Computed substitutions in a minibinder for a leucine-rich repeat protein

The target is a leucine-rich repeat domain-containing protein from Flavobacteriaceae, and the sequence shown may be a single domain of it.

Target sequence: MSFSQTNERWKTENLKDLKVFTELEIALEHPSEVEILDLGGQNLKEIPKKISEFKNLRVLLLGWRPKKDLDSSTHKMAKNIGGGYLHLDRKKGTVLEYNYIENLTPELLTLQKLEYLELDYNLIKSLPKELANLKNLKQVSLYGNWTIFKNHKIVEDLELIMPNCEFLTANNYIKKRKKKD

Starting binder sequence, 73 residues: MDLDEFFELIMFARIEKENLLIILFRHKETGQAFIGARSADEGSDDDLDVDDFVIIASPKTVEEGEKAIKELI

Co-folded model of the target and the binder:
Amino acid sequence: MSFSQTNERWKTENLKDLKVFTELEIALEHPSEVEILDLGGQNLKEIPKKISEFKNLRVLLLGWRPKKDLDSSTHKMAKNIGGGYLHLDRKKGTVLEYNYIENLTPELLTLQKLEYLELDYNLIKSLPKELANLKNLKQVSLYGNWTIFKNHKIVEDLELIMPNCEFLTANNYIKKRKKKD
Amino acid sequence: MDLDEFFELIMFARIEKENLLIILFRHKETGQAFIGARSADEGSDDDLDVDDFVIIASPKTVEEGEKAIKELI
């Protein structure tokens, strides 16, 4: 539920019809045209240095991606479990590919138009307070980051100085979730 | 121990100070491991439903998952 809602929250009326770039090399051919970049599930160990070339970037997805060889029925089923959580297909297990990013880099912090940042299922160990300088940032998703889960103060400190930005974490979700009958 | 037809429970831990129930489970056919978290108040310990847990990690091996959970305890 909340993961599905998170993944669709960036698909607002003014974003839902924009082109989603999924390959860094193609996006770099015309970086000023790139408003939505999805590099999820590309086995990244770090955020690409050239991310700073995308001066108009509004949505950056660095989390996960469906595995290439999924058939369409498996893919639909994987997206539907848990409302957007890291998806568990009961027959196939996880159907996703991941990144392995540990830190946000200065190049990310230059993205002044950034509104939505997804870092789900990475290895994020810290978040710089300079993230608060991204004045347009409305949501940072951090599901599936073990260090964040066990030391949630990392996020809570930022929440205090970024009251207009929603941080999506398992910790916050568990506190707010209503039990269903 | 089976959670359902597809998933096997490996390890179960309560973190009472945090009001959390943590499970390590494995997909039976693929061997993929997952760590899930739930509020301890949210349901019965005798009838665990994978869909009630937020997945908080996918360790590469069951052994890595066990180590991670033991560090929480």
């Amino acid at each position: 539920m909340s993961f599905s809602q998170t993944n669709e929250r960036w698909k607002t009326e003014n974003l839902k019809d924009l082109k989603v770039f999924t390959e860094l090399e193609i996006a770099l051919e015309h970086p000023s045209e790139v408003e939505i970049l999805d590099l999820g599930g590309q086995n990244l160990k770090e955020i690409p240095k050239k991310i700073s070339e995308f001066k108009n970037l509004r949505v950056l997805l660095l989390g996960w991606r469906p595995k290439k060889d999924l058939d369409s029925s498996t893919h639909k089923m994987a997206k539907n479990i848990g409302g957007g959580y890291l998806h568990l297909d009961r027959k196939k297990g996880t159907v996703l590919e991941y990144n392995y990013i540990e830190n946000l880099t200065p190049e990310l912090l230059t993205l002044q138009k950034l509104e939505y940042l997804e870092l789900d299922y990475n290895l994020i160990k810290s978040l710089p307070k300079e993230l608060a300088n991204l004045k347009n940032l409305k949501q940072v998703s951090l599901y599936g980051n073990w260090t964040i889960f066990k030391n949630h103060k990392i996020v809570e400190d930022l929440e205090l100085i970024m009251p207009n930005c929603e941080f999506l974490t398992a910790n916050n979700y568990i506190k707010k979730r209503k039990k269903k009958d | 121990m089976d959670l359902d037809e597809f998933f096997e429970l490996i390890m179960f831990a309560r973190i009472e100070k945090e009001n959390l129930l943590i499970i390590l489970f494995r997909h039976k056919e693929t061997g993929q491991a997952f760590i899930g978290a739930r509020s301890a108040d949210e349901g019965s310990d005798d009838d665990l439903d994978v869909d009630d847990f937020v997945i908080i990690a996918s360790p590469k091996t069951v052994e890595e998952g066990e180590k991670a959970i033991k560090e929480l305890i």

Every structure and every binding outcome described here was computed by a model; none was measured at the bench.

1. The first variant carried two substitutions, H27Q and A37L. With both introduced into the starting design, what we saw was looser predicted binding, so the starting design remained the best design so far. Binder His27, on the second strand, had used its side chain to hydrogen-bond to the backbone of target Arg90 and Gly93, and had also packed against Lys92 and Gly93. Binder Ala37, on the third strand, had rested on target Phe149. The variant's pose was too uncertain to show what replaced these contacts. Leucine is bulkier than alanine, which may have mattered, but the two changes cannot be separated here.

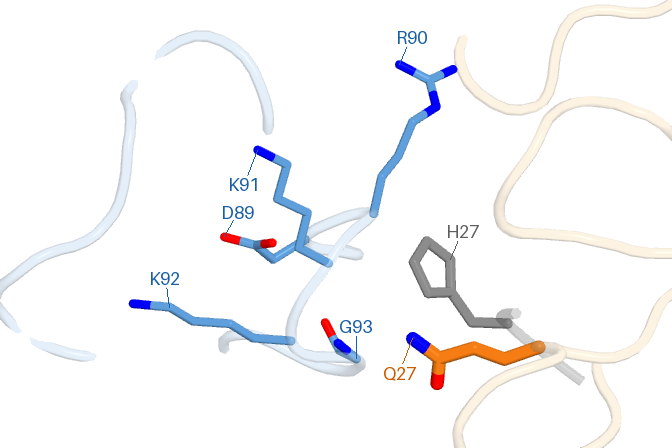
H27Q on the binder, with the old side chain in gray, the new one in orange and the target's Asp89, Arg90, Lys91, Lys92 and Gly93 in blue. Here and below, any dashes link polar atoms that lie close in one sampled model; the text follows the consensus of the predictions, so the two can differ.

2. The next variant had one substitution, A37I. With the binder carrying it, the modelled complex with the target was less stable than before, and the starting design was kept. Ala37 of the binder had made a small contact with target Phe149, a residue on a helix. No reliable pose came out for Ile37, so its own contacts are unknown. Isoleucine is as greasy as alanine but larger, so a likely reason is that this spot had little room for extra bulk.

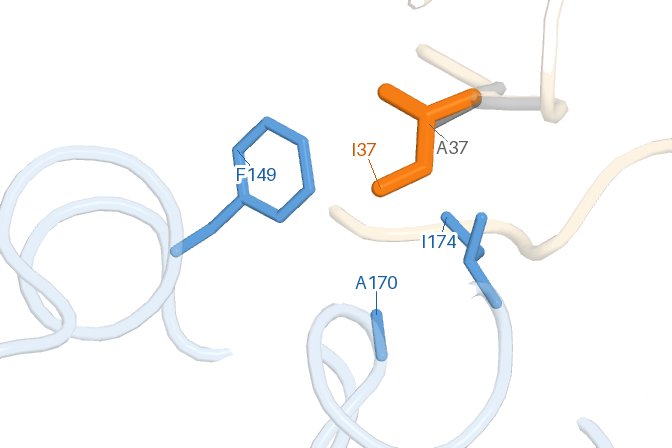
A37I, with the variant laid onto the earlier design's pose, near target Phe149, Ala170 and Ile174.

3. A37M and D51W were made together. This variant was predicted to lose affinity for the target, and it was not carried forward. Binder Asp51, in a loop, had formed a salt bridge with target Arg90, while Ala37 had packed on Phe149. The model did not settle on a pose for the pair. Tryptophan has no negative charge with which to answer Arg90, and methionine is larger than alanine; either change, or both, could have contributed.

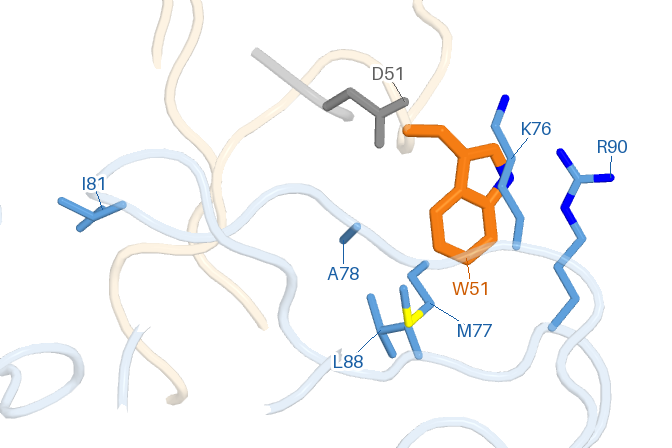
D51W on the binder, near target Lys76, Met77, Ala78, Ile81, Leu88 and Arg90.

4. Three substitutions came at once: A37K, E42A and D49P. So, this variant versus the best design so far: it was predicted to bind much more weakly, and the starting design stood. In that design, binder Glu42 had paired with target Arg177 and binder Asp49 with target Arg90, both through salt bridges from loops. Alanine and proline cannot form either one. The loss of two negative charges facing a basic target is a plausible cause, yet A37K was present too, and the uncertain pose gives no way to divide the blame.

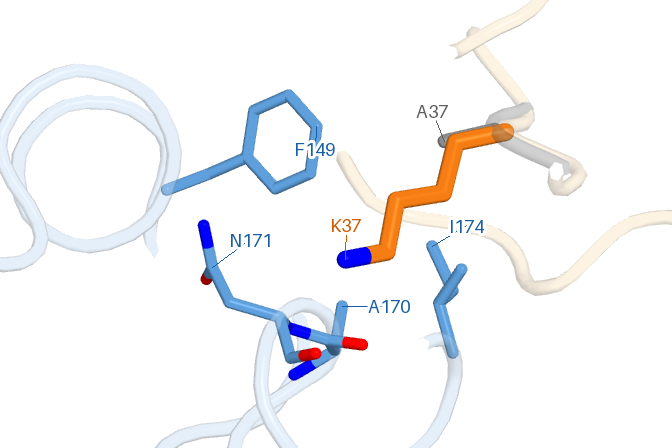
A37K, with the variant laid onto the earlier design's pose, near target Phe149, Ala170, Asn171 and Ile174.

5. A37Q was made alone. With it introduced, what we saw was much looser predicted binding, and the starting design was retained. Glutamine took the place of the small alanine that had touched target Phe149. Its modelled position was not dependable, so no new contact can be named. Glutamine is both larger and more polar than alanine, and the inference is that neither property suited a place beside an aromatic ring.

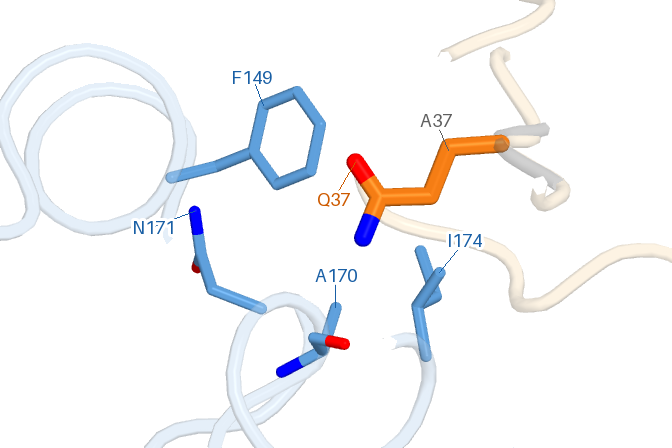
A37Q, with the variant laid onto the earlier design's pose, near target Phe149, Ala170, Asn171 and Ile174.

6. The following variant combined D4Y, F6L and F7Y near the start of the binder chain. With all three in place, the modelled complex was far less stable, and the starting design was kept once more. Asp4 of the binder had held a salt bridge with target Arg90, Phe6 had packed on Arg90 and Lys91, and Phe7 had packed on Leu88 and Arg90. Tyrosine at position 4 could not replace the lost negative charge, which may be part of the explanation. The pose was unclear, however, and the three effects were not isolated.

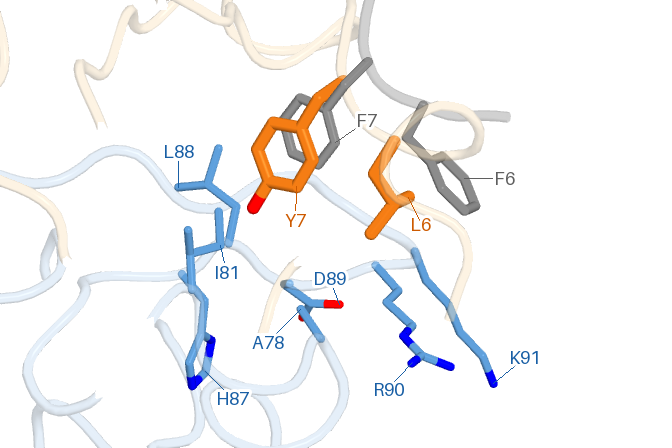
F6L and F7Y on the binder, near target Ala78, Ile81, His87, Leu88, Asp89, Arg90 and Lys91.

7. F7Y was then made by itself. This variant was predicted to gain affinity for the target, and it became the best design so far. Phe7, on the binder's first strand, had packed on target Leu88 and Arg90; Tyr7 was modelled against Arg90. Elsewhere, binder Thr30 gained packing on Val95, while His27 lost its packing on Lys92. Tyrosine keeps the aromatic ring and adds a polar hydroxyl, which probably fits better beside a charged residue. The result also suggests that the large loss in the preceding variant came from D4Y, F6L or the combination, not from F7Y alone.

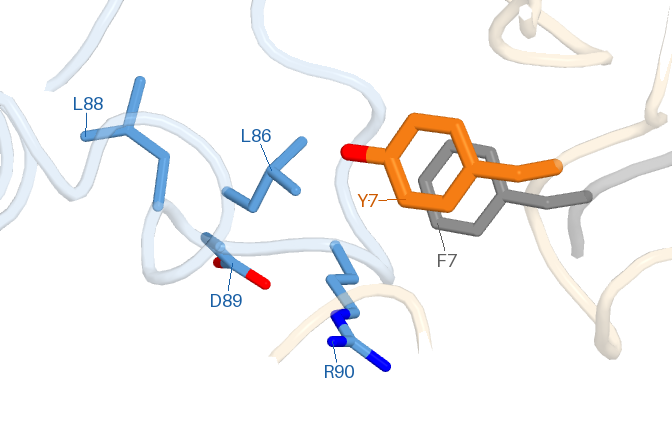
F7Y on the binder, near target Leu86, Leu88, Asp89 and Arg90.

8. I56V and S58I were added together to the Tyr7 design. So, this variant versus the best design so far: it was predicted to bind tighter, and both substitutions were carried forward. Val56, on the fourth strand, kept the packing on target Trp146 and Phe149 that Ile56 had made. At position 58, in a loop, serine had hydrogen-bonded to target Tyr98 and packed on it; isoleucine gave up that bond and packed on Tyr98 and Tyr121. Binder Gln32 lost its contacts with Val95 and Leu96. The added greasy surface of Ile58 against two tyrosines may explain the gain, though I56V was never tested apart from it.

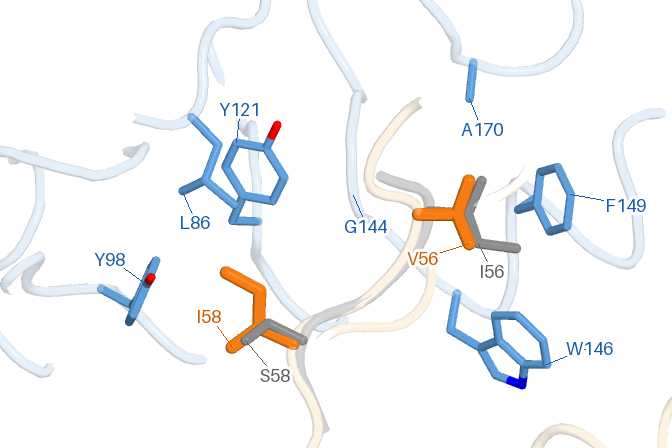
I56V and S58I on the binder, near target Leu86, Tyr98, Tyr121, Gly144, Trp146, Phe149 and Ala170.

9. This variant brought in E42L, D46E and A68M. With them introduced, what we saw was tighter predicted binding, and all three were kept in the new best design so far. Glu42 had formed a salt bridge with target Arg177. Leu42 instead packed on Arg177, Lys179 and Lys180, and shared a backbone-to-backbone hydrogen bond with Lys178. Binder Asp52 now formed salt bridges with Arg177 and Lys180, in place of its earlier backbone hydrogen bond to Arg177. Position 46 had no steady target contact before or after. Met68, on the binder's helix, still packed on Trp146, as Ala68 had, and nearby Leu72 gained packing on Lys150. One inference is that leucine could lie along the carbon chains of these basic residues while Asp52 answered their charge, but the gain belongs to the trio.

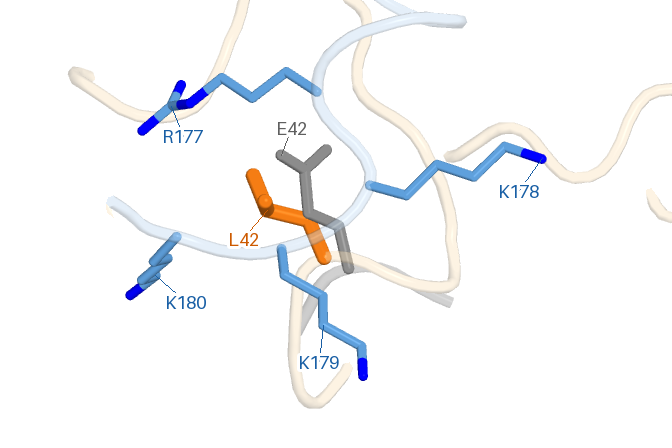
E42L on the binder, near target Arg177, Lys178, Lys179 and Lys180.

10. I22G and V50D were made next. With both in the binder, the modelled complex was less stable, and the best design so far was unchanged. Ile22, on the second strand, had packed on target Phe149, whereas Gly22 made only a faint contact there. Val50, in a loop, had lightly touched Leu88 and Arg90, and Asp50 had no steady contact. The binder also shifted: Asp4 lost its salt bridge with Arg90, Leu42 lost packing on Arg177 and Lys180, and Glu18 came close to target Glu156, a like charge. Glycine's lack of a side chain probably weakened the greasy contact, but V50D may have contributed.

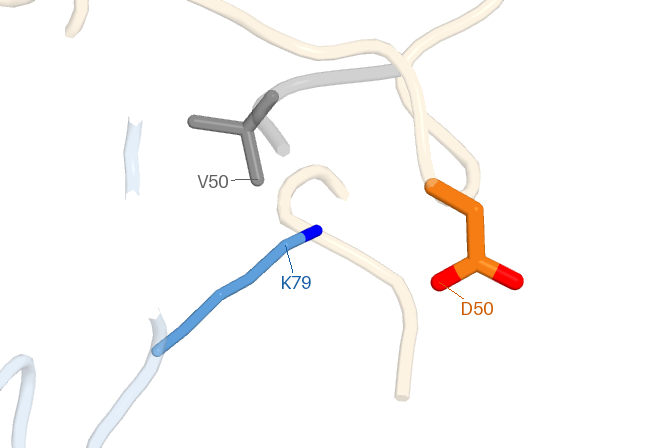
V50D, with the old binder laid onto the new pose, near target Lys79.

11. A37K returned, this time as the only substitution. The variant was predicted to lose a great deal of affinity, and it was not kept. Lys37 still packed on target Phe149, as Ala37 had. The pose moved, however, and Leu42 lost its packing on Arg177, Lys179 and Lys180. New contacts appeared, among them Phe34 on Thr94 and Val50 on Leu88, without rescuing the prediction. A likely reason is that a long, charged side chain was a poor replacement for a small, neutral one at this aromatic contact.

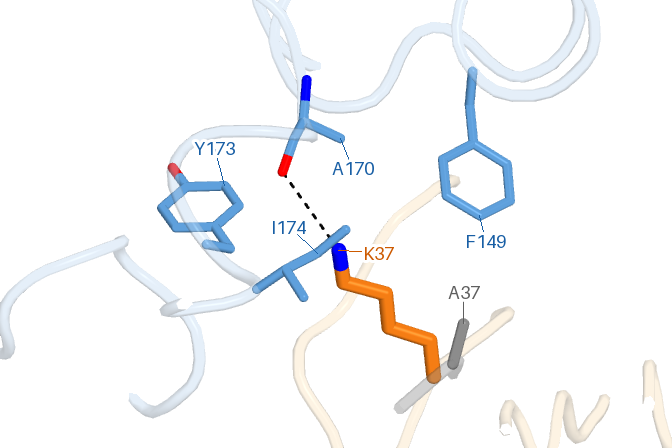
A37K on the binder, near target Phe149, Ala170, Tyr173 and Ile174.

12. L20M was a single substitution on the second strand. So, this variant versus the best design so far: the two were predicted to bind about the same, and Leu20 was retained. Leu20 had packed on target Ile174; Met20 packed on both Phe149 and Ile174. Against that, binder Glu71 lost its salt bridge with target Lys150. Leucine and methionine are both greasy and similar in size, which probably explains why the exchange mattered so little.

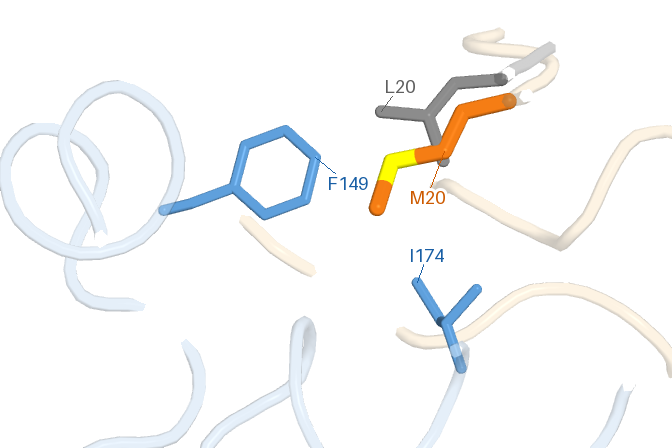
L20M on the binder, near target Phe149 and Ile174.

13. M68K was made on the helix. With it introduced, what we saw was nearly steady predicted binding, and Met68 stayed in the best design so far. Both methionine and lysine packed on target Trp146, and in the lysine variant binder Glu71 also gained a hydrogen bond to Trp146. Lysine's long carbon chain can offer greasy contact despite its charged end, so it may have stood in adequately for methionine here.

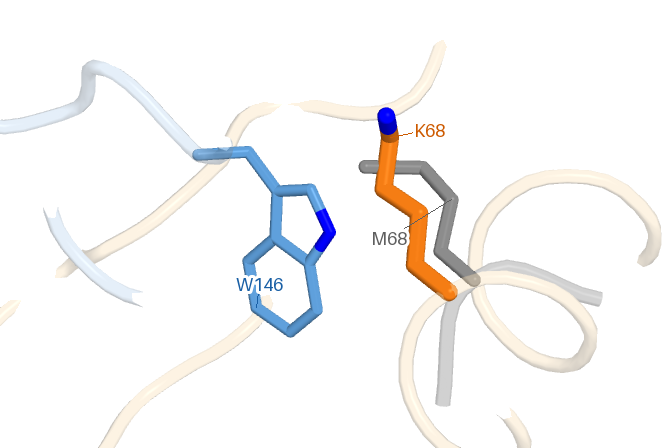
M68K on the binder, near target Trp146.

14. F6Y and F25Y were made as a pair. With both present, the modelled complex was about as stable as before, and the two phenylalanines were kept. Tyr6 packed on target Arg90 and Lys91, just as Phe6 had. At position 25, on the second strand, the contact moved from target Leu88 to His87. Binder Tyr7 gained packing and a hydrogen bond with His87, and Thr30 gained packing on Gly93. Tyrosine preserves the aromatic ring, a probable reason for the even result, though each change was not judged separately.

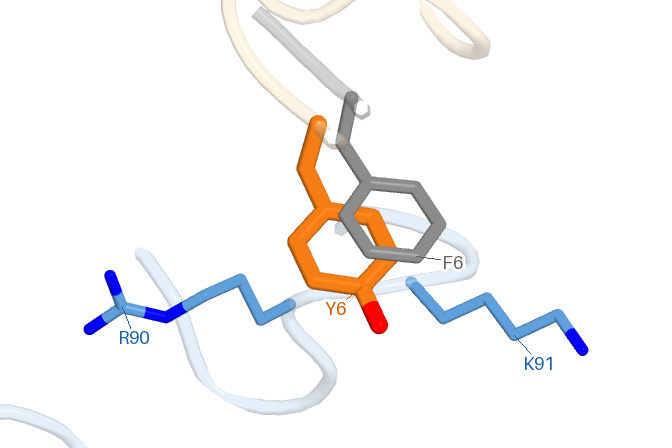
F6Y on the binder, near target Arg90 and Lys91.

15. A37P and I69L were introduced together. This variant was predicted to lose affinity, and the best design so far stood. Ala37 had packed on target Phe149; Pro37 only grazed Ile174. Position 69, on the helix, made slight contact with Trp146 before and after. The pose shifted, Leu42 lost packing on Lys179 and Lys180, and Asp52 lost its salt bridge with Arg177. Proline is bulkier than alanine and restricts the backbone, so it may have disturbed the strand, but I69L cannot be excluded.

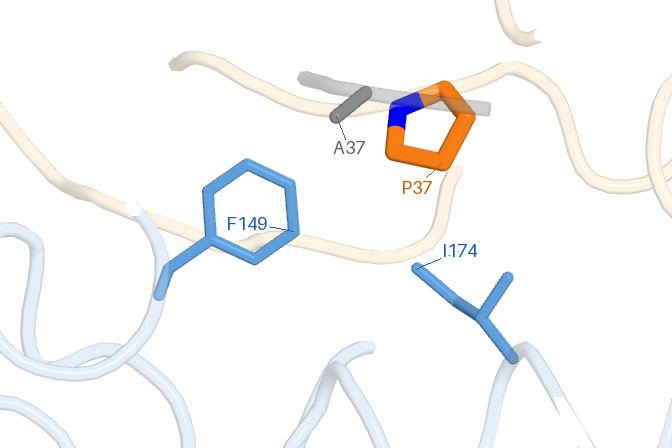
A37P on the binder, near target Phe149 and Ile174.

16. V56Q was tested alone on the fourth strand. So, this variant versus the best design so far: it was predicted to bind far more weakly, and Val56 was retained. Both side chains packed on target Trp146 and Phe149, so the listed contacts at this position do not account for the size of the loss. Further away, Leu42 lost packing on Lys180 and Glu71 lost its salt bridge with Lys150. The likeliest inference is that glutamine's polar group was costly to place against two aromatic residues.

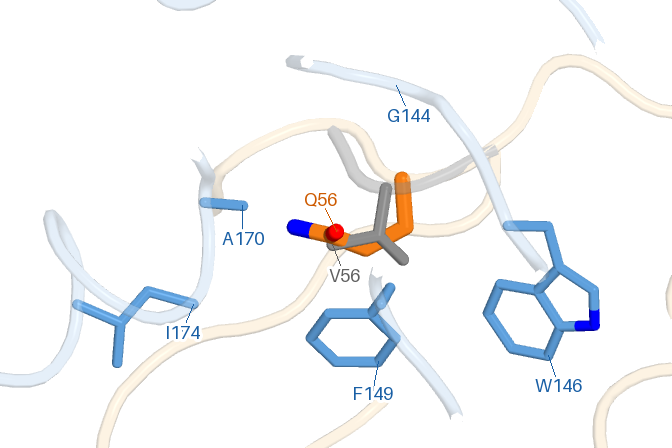
V56Q on the binder, near target Gly144, Trp146, Phe149, Ala170 and Ile174.

17. I55L was another single substitution on the fourth strand. With it introduced, what we saw was roughly unchanged predicted binding, and Ile55 was kept. Isoleucine had packed on target Leu88 and Tyr121; leucine packed on Leu86 and Tyr121. Binder Thr30 also gained packing on Gly93. The two side chains are equally greasy and have the same number of atoms, so one could probably serve for the other.

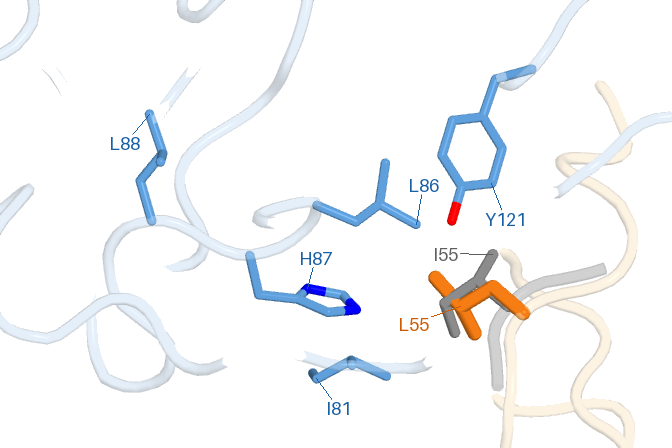
I55L on the binder, near target Ile81, Leu86, His87, Leu88 and Tyr121.

18. F34L was made on the third strand. With leucine there, the modelled complex was about as stable as before, and Phe34 remained. Phenylalanine had packed on target Leu88, while Leu34 made only light contact with Leu86 and Thr94. Tyr7 also lost its packing on Arg90, and Glu71 its salt bridge with Lys150. These losses would suggest weaker binding, so the contacts do not explain the even prediction.

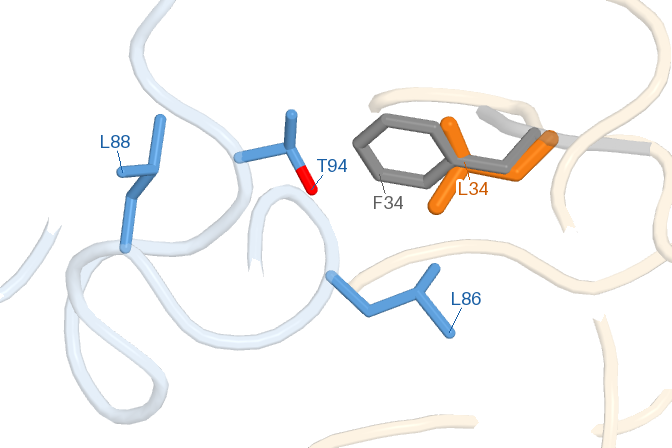
F34L on the binder, near target Leu86, Leu88 and Thr94.

The overall best was therefore the design reached with F7Y, I56V, S58I, E42L, D46E and A68M. It was predicted to bind far better than the starting design.

Final binder sequence: MDLDEFYELIMFARIEKENLLIILFRHKETGQAFIGARSADLGSDEDLDVDDFVIVAIPKTVEEGEKMIKELI

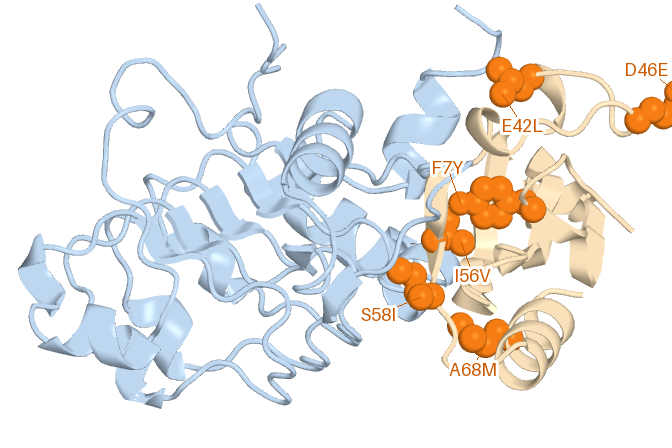
The whole final complex, with the target in pale blue, the binder in pale orange and the side chains that differ from the start as orange spheres.

What this target wants from a binder, as far as the predictions go, is a greasy center with acidic residues around it. The center faces target Trp146, Phe149 and Ile174. There, binder position 37 favored small alanine: isoleucine, glutamine and lysine each did worse alone, and leucine, methionine and proline did worse in company. Position 56 favored valine over polar glutamine. Position 22 appeared to need a greasy side chain, although glycine was tried only alongside V50D.

Some positions were more forgiving. Leucine or methionine served at position 20, isoleucine or leucine at 55, phenylalanine or leucine at 34, and methionine or lysine at 68. Tyrosine was tolerated at 6 and 25 when both changed together.

Near target Arg90, the predictions favored tyrosine at position 7. Isoleucine at 58, against Tyr98 and Tyr121, and leucine at 42, along the basic stretch from Arg177 to Lys180, both belonged to improved variants, but neither was isolated from its companions.

Acidic side chains at 4, 49, 51, 52 and 71 met Arg90, Arg177, Lys180 and Lys150 in the final model. Keeping them is sensible, though 4, 49 and 51 were changed only in combinations and 52 and 71 not at all. His27 also merits caution, since its replacement was never tested alone. Above all, the predictions advise against bulk or charge at position 37 and against a polar side chain at position 56.